# Side chains at the interface of a minibinder and a specificity domain

The starting design is a helical minibinder of 90 residues, set against a type I restriction modification DNA specificity domain-containing protein.

Starting binder: SEEEFENFREVIEELIRKYGGDPEIRRRLRRILRTVRRIFEADPDDRREKERIKDELDDEGVELLELVRERGLGRDDDFFLLFIMIITLL

Target: MNKIKLKKIARSNLYSYNLKEDNWEYINYLDTGNITMNHINEIQHINLRVEKLPSRAKRKVRYNNIIYSTVRPSQKHFGIIKNILPNFLVSTGFVVLEIDPLKADADFIYYFLT

Modelled complex:
């Protein structure tokens, strides 16, 4: 079979904050507008003992995950995660991709992020 | 949802505006948009129907990816965005 499957080369949005099991007292939160072409402008520290968890603060990330906002594509709110902060969440406005390292075309990923 | 479909339509229509002078690109993009619409219109309780339509979308996505590579358009961020959106929906 020469045909690949898109569902086989990447998986998206695999990890989420779990209200029952994740009893975090604070988060470091990245919203879509705070990253542009791999540059992070600001990460919000939110003390959950005094503020509510933002409704969009749900997606967990791992090292080398790609995050990309699908809202207003021309604004290029995307990047690759190379530094995992403690209690780190990104907005549901991002798609979080985990590329299978045994199947990934690194040049494909590199071109879109560089 | 209706908003999710409109996001697909916006990205696909931009690609048709940019590259729709190529009838092969235009036809494949229009087919993908129809298949995406069918996914959002499917009965949420009929999972087998939804999975069959998603299999169609996967095949159509691969065919478009191959065409995009053949045309040297793999660096276009609207194509990249479309593939991300398809992967997420699958």
């Amino acid at each position: 079979m020469n045909k690949i499957k898109l569902k086989k080369i990447a998986r998206s949005n695999l990890y989420s904050y779990n209200l029952k099991e994740d009893n975090w007292e604070y988060i470091n939160y990245l919203d879509t507008g705070n990253i542009t072409m791999n540059h992070i402008n600001e990460i919000q520290h939110i003390n959950l003992r005094v503020e509510k968890l933002p409704s969009r603060a749900k997606r967990k990330v791992r090292y080398n995950n790609i995050i990309y906002s699908t809202v207003r594509p021309s604004q290029k709110h995307f990047g690759i995660i190379k530094n995992i902060l403690p209690n780190f969440l990104v907005s549901t406005g991002f798609v979080v991709l985990e590329i299978d390292p045994l199947k990934a075309d690194a040049d494909f990923i590199y071109y879109f992020l560089t | 949802s209706e908003e999710e479909f409109e996001n697909f339509r916006e990205v696909i229509e931009e690609l048709i505006r940019k590259y729709g002078g190529d009838p092969e690109i235009r036809r494949r993009l229009r087919r993908i948009l129809r298949t995406v619409r069918r996914i959002f219109e499917a009965d949420p309780d009929d999972r087998r129907e939804k999975e069959r339509i998603k299999d169609e979308l996967d095949d159509e996505g691969v065919e478009l990816l191959e065409l995009v590579r053949e045309r040297g358009l793999g660096r276009d961020d609207d194509f990249f965005l479309l593939f991300i959106m398809i992967i997420t929906l699958l």

Structures and binding outcomes here are computed predictions of the interface, untested by experiment.

On binder helix 3, D55 and D59 form salt bridges with target K7 and K5, D58 hydrogen-bonds to the backbone of target L6 and K7, and V62 rests against target I4 and L6. On helix 4, F80 meets target F112, L81 meets target Y68 and P73, and I84 meets target Y68 and L97. The binder's terminal L90 lies against target L6 and K7.

Each mutant is made from, and compared with, the best design so far: the parent sequence.

## F80W and I87L

What do a larger ring and a reshaped aliphatic side chain do for helix 4? They are predicted to impair binding. W80 leaves target F112 for I66, F78, Y110 and L113, while L87 settles against target L6 and L97, which isoleucine only grazed. This fuller packing does not explain the setback.

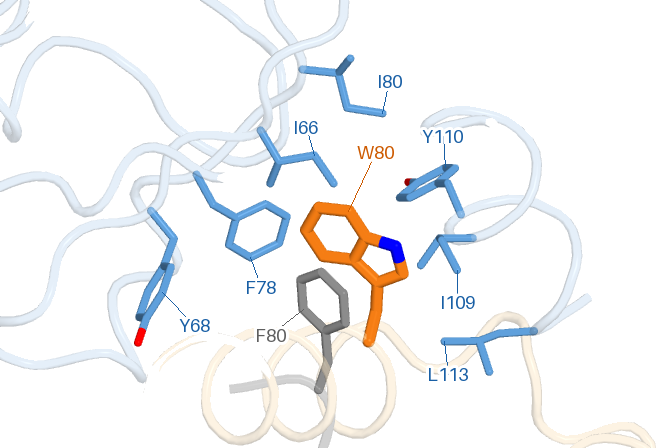
F80W near target I66, F78, Y110 and L113, with the old side chain gray, the new one orange and target residues blue. In every panel, a dashed line is a polar contact in that particular model; the text follows the consensus of the predictions, so the two can differ.

## D59E and I86W

How about a longer acid on helix 3 and a tryptophan on helix 4? This mutant is predicted to impair binding. W86 makes closer contact with target L6, but E59 loses the salt bridge to target K5. Keeping a charge does not guarantee keeping its partner.

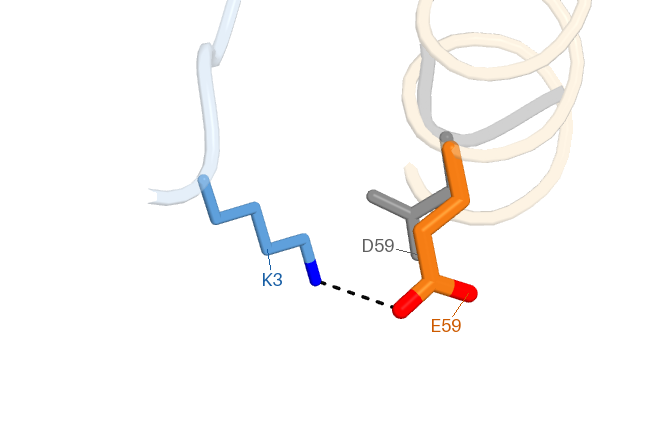
D59E near target K3, with the old binder laid onto the new pose.

## L81P, F83W and I87M

Can helix 4 take these three swaps together? They are predicted to impair binding severely, and no reliable placement emerges. Proline may disturb the helix while removing leucine's packing against target Y68 and P73, though its effect is not isolated.

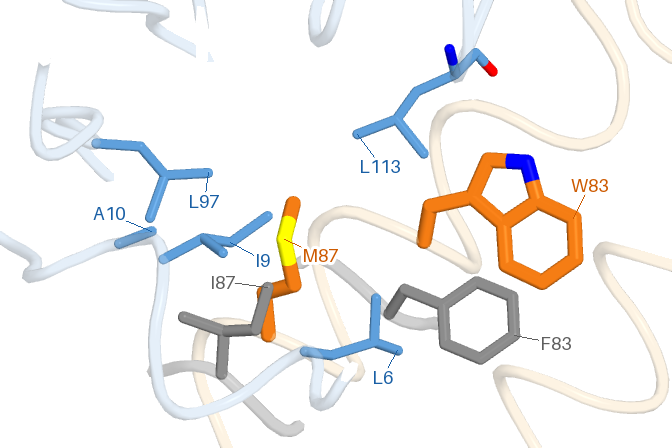
I87M and F83W near target L6, I9, A10, L97 and L113.

## D76T, F80R and L81K

What if helix 4 gains positive charges and the preceding loop loses an acid? Binding is predicted to be greatly impaired, and the binder's position becomes uncertain. F80 and L81 covered target F112, Y68 and P73, a largely nonpolar surface where burying charges is probably costly.

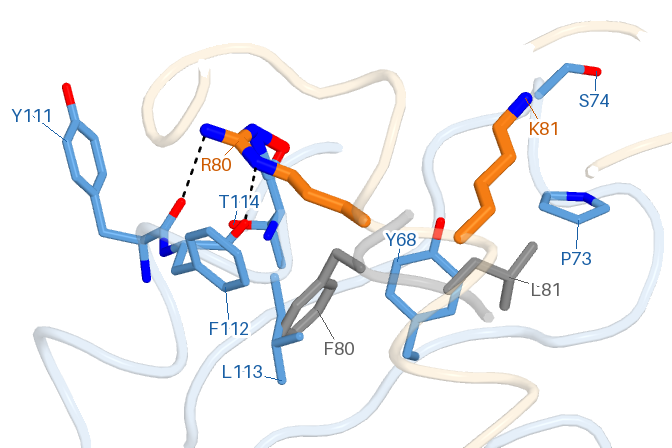
F80R and L81K near target Y68, P73, F112 and L113.

## V11L, I84W and I86W

What comes of adding bulk to helices 1 and 4? The swaps are predicted to impair binding sharply, leaving no trustworthy pose. Of the original residues, only I84 was well seated, against target Y68 and L97. Tryptophan may be too large there, but the other swaps could contribute.

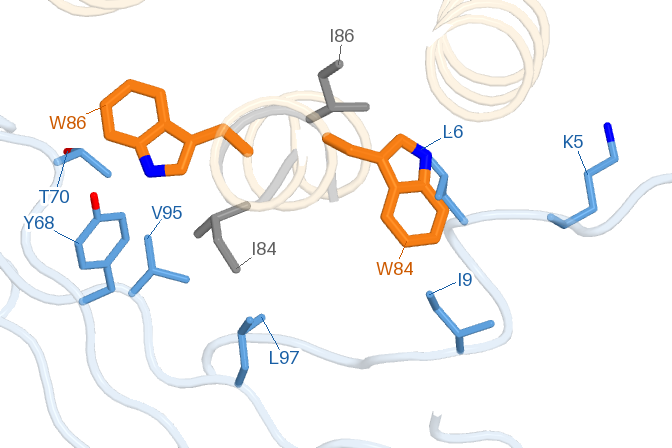
I84W and I86W laid onto the earlier design's pose, near target L6, Y68, V95 and L97.

## D77P and I84M

How does a loop proline fare alongside a methionine in helix 4? The pair is predicted to improve binding greatly, and this mutant becomes the parent sequence. Where D77 only brushed the target, P77 nestles against its M37, K76 and F78. M84 keeps target Y68 and L97, reaches I66 and I109 as well, and hydrogen-bonds to Y68 through its backbone. Binder N7 and E10 also engage target T70 and P73, while F80 leaves target F112.

Proline may steady the loop, and flexible methionine may reach where branched isoleucine cannot. Neither can be credited alone.

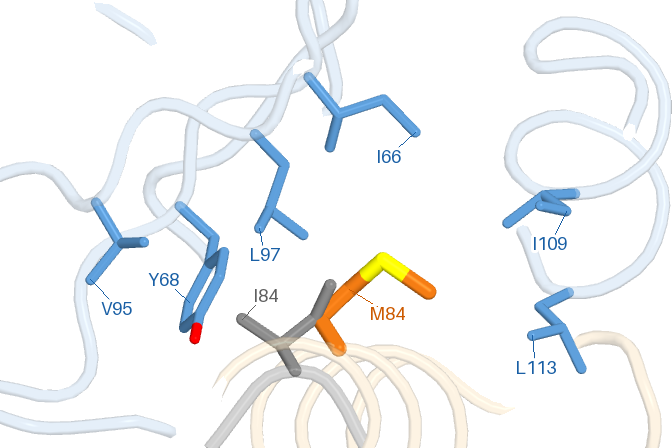
I84M among target I66, Y68, L97 and I109.

## D55Y and D76W

Does it matter if two aspartates become aromatic? Predicted binding stays about the same, so the parent sequence stands. On helix 3, Y55 trades the salt bridge with target K7 for packing against it, perhaps an even exchange. In the loop, W76 skims target L113 just as aspartate did.

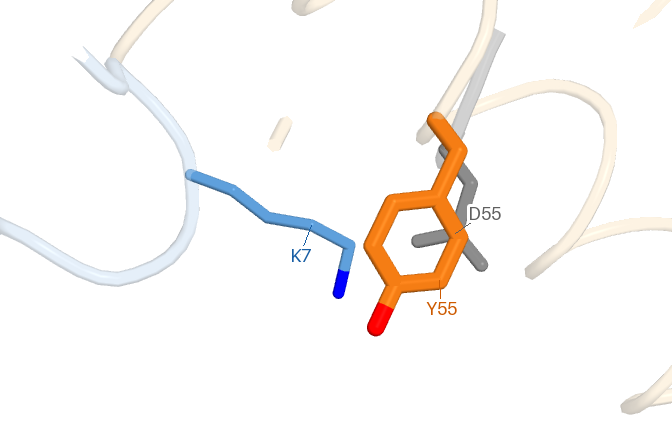
D55Y beside target K7.

## P77W and F80M

What happens with tryptophan in the loop and methionine early in helix 4? This is predicted to impair binding heavily. W77 keeps target M37 and F78 but exchanges K76 for N38. F80 lay against target F78, Y110, L113 and T114, whereas M80 finds only F112. The whole binder shifts, suggesting that the original pair helps position it.

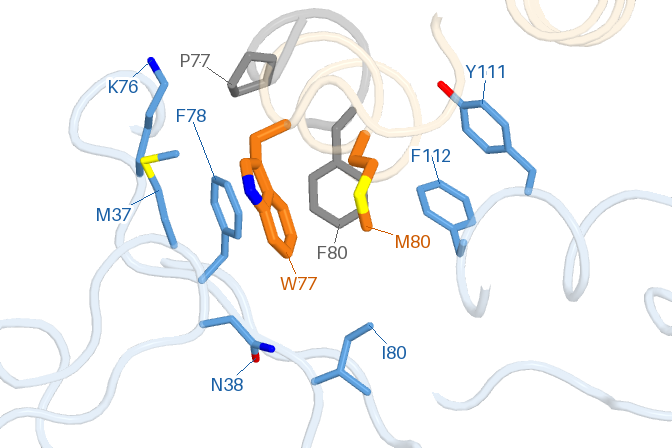
F80M and P77W near target M37, N38, K76, F78 and F112.

## R69F and E70R

And two neighboring swaps on helix 3? They are predicted to improve binding, and both join the parent sequence. F69 lies against target F112, as arginine did, while position 70 has no lasting contact before or after. Binder D76 gains a backbone hydrogen bond with target L113, and F80 adds target I66. A ring plausibly suits F112 better than a charged chain, although R70 could act indirectly.

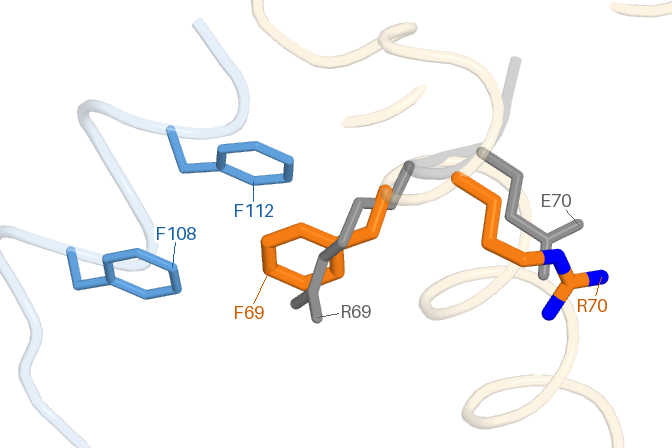
R69F and E70R near target F108 and F112.

## F69K and M84I

What does lysine on helix 3 bring when isoleucine returns to helix 4? Together they are predicted to impair binding strongly. K69 leaves target F112 and forms salt bridges with target D105 and D107. I84 gives up target I66, I109 and the hydrogen bond to Y68. The new charge pairs apparently cannot repay what is lost.

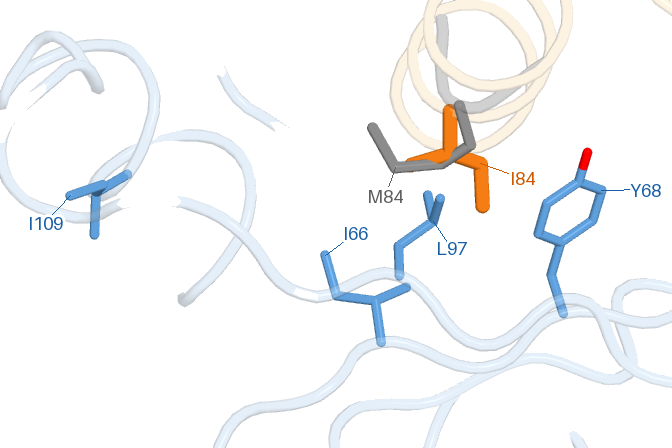
M84I among target I66, Y68, L97 and I109.

## L81I, M85V and L90Y

How do two β-branched residues in helix 4 and a terminal tyrosine perform? The mutant is predicted to impair binding by a wide margin. I81 loses target Y68 and V85 loses target T70, while Y90 retains target L6 and K7. Thinner packing and lower helix propensity may both matter, but no single swap can be blamed.

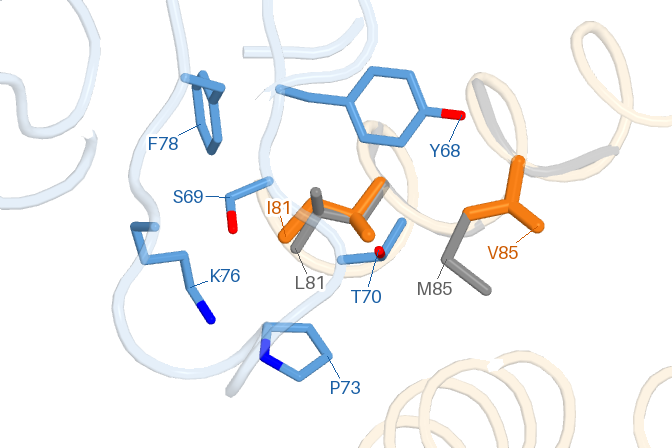
L81I and M85V near target Y68, T70, P73 and F78.

## G74L and I87Y

What follows from enlarging a loop glycine and a helix 4 isoleucine? Binding is predicted to be severely impaired. I87 touched target I9; Y87 instead spreads over target L6, K7, A10 and L97 and hydrogen-bonds to the A10 backbone. Yet binder D58, V62 and R75 lose packing against target K7, I4 and T114, respectively. The tyrosine may displace its neighbors, or the loop may need glycine's flexibility.

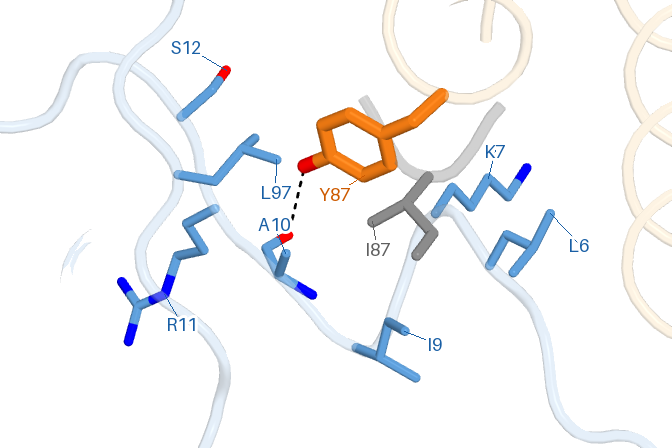
I87Y near target L6, K7, I9, A10 and L97.

## L81Y and L90K

Suppose two leucines become more polar: what then? The swaps are predicted to impair binding. Y81 preserves contact with target Y68, P73 and F78 and adds a hydrogen bond to the backbone of target S69. At the terminus, K90 lets go of target L6 and K7, a loss that may outweigh the new bond.

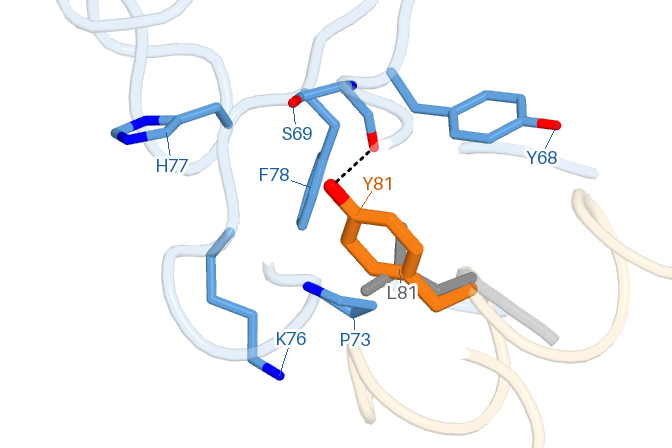
L81Y near target Y68, S69, P73 and F78.

## V62M and F80M

How does methionine serve on both helices 3 and 4? It is predicted to impair binding greatly. M62 keeps valine's partners, target I4, K5 and L6. M80, however, holds only target L113, giving up I66, F78, Y110 and T114. Both mutants containing F80M fare badly, which points to the lost ring, though neither tests it alone.

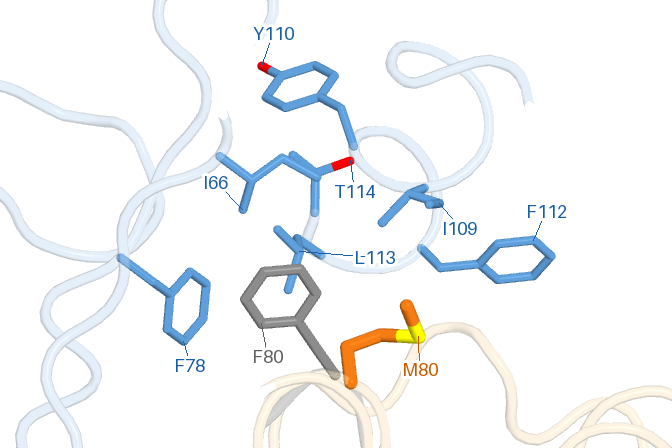
F80M among target I66, F78, Y110, L113 and T114.

## D59L and R75D

What is the effect of removing a charge on helix 3 and reversing one in the loop? Binding is predicted to be essentially unchanged, and neither swap is kept. L59 loses a salt bridge, by now with target K3, and D75 loses backbone hydrogen bonds to target F112 and L113. These links may be dispensable, or offset by binder F69 reaching target L113.

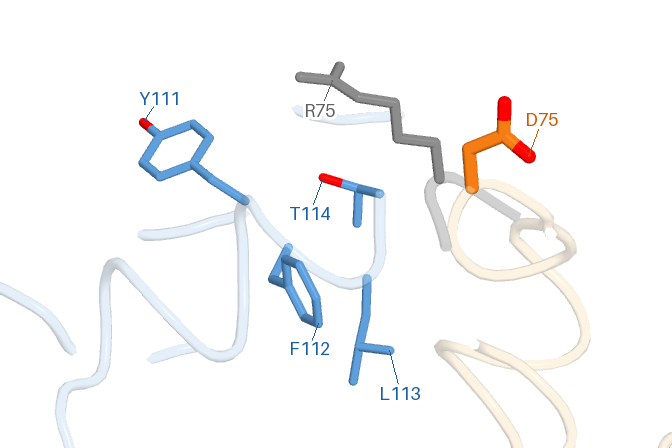
R75D near target F112, L113 and T114.

## P77D and M84I

What if these two positions revert to their starting residues? The reversal is predicted to impair binding. D77 keeps target K76 and F78 but loses M37, and I84 again loses target I66, I109 and the Y68 hydrogen bond. This supports the proline and methionine as a pair without separating their roles.

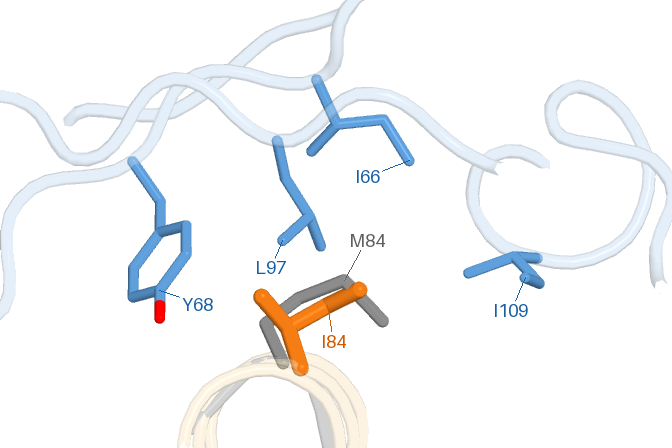
M84I beside target I66, Y68, L97 and I109.

## E14I, D76A and L81I

Where do two fewer acids and an isoleucine in helix 4 lead? This mutant is predicted to improve binding and becomes the parent sequence. On helix 1, I14 reaches target P73, whereas glutamate had no stable partner. A76 loses the backbone hydrogen bond to target L113, and I81 keeps target P73 and F78 but drops Y68. Added nonpolar cover over P73 may explain the gain. L81I also appeared in a much poorer mutant, so its own contribution is unclear.

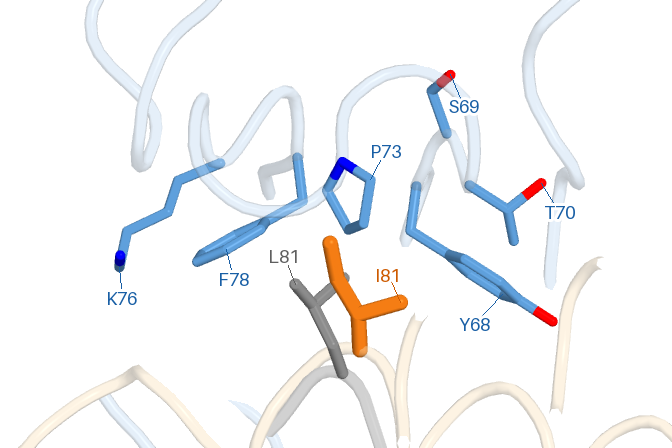
L81I near target Y68, P73 and F78.

## The resulting design and what the predictions favor

The best design carries E14I, R69F, E70R, D76A, D77P, L81I and I84M, which together are predicted to improve binding greatly over the start.

Final binder: SEEEFENFREVIEILIRKYGGDPEIRRRLRRILRTVRRIFEADPDDRREKERIKDELDDEGVELLELVFRRGLGRAPDFFILFMMIITLL

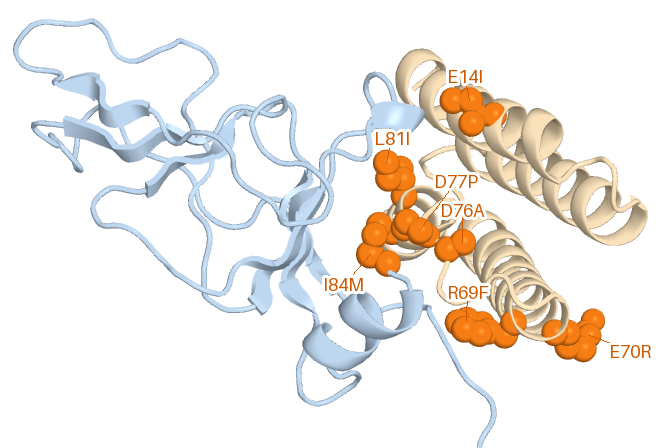
The final complex, with the target pale blue, the binder pale orange and side chains that differ from the start shown as orange spheres.

The predictions favor a nonpolar interface centered on binder helix 4, although every preference is inferred from combined swaps. Phenylalanine at 80 spans target I66, F78, Y110 and L113, while flexible methionines at 84 and 85 contact target Y68. Around them, the favored binder has proline at 77 against target M37, an aromatic ring at 69 against target F112, and aliphatic residues at 14 and 81 against target P73. Binder D58 and L90 hold target L6 and K7, through hydrogen bonding and packing.

The predictions disfavor mutants with positive charges at binder 80 and 81, proline within helix 4, methionine or tryptophan at 80, large aromatics at 77, 84 or 87, or lysine at 69 or 90. The salt bridges from binder 55 and 59 appear more negotiable than well-fitted central packing.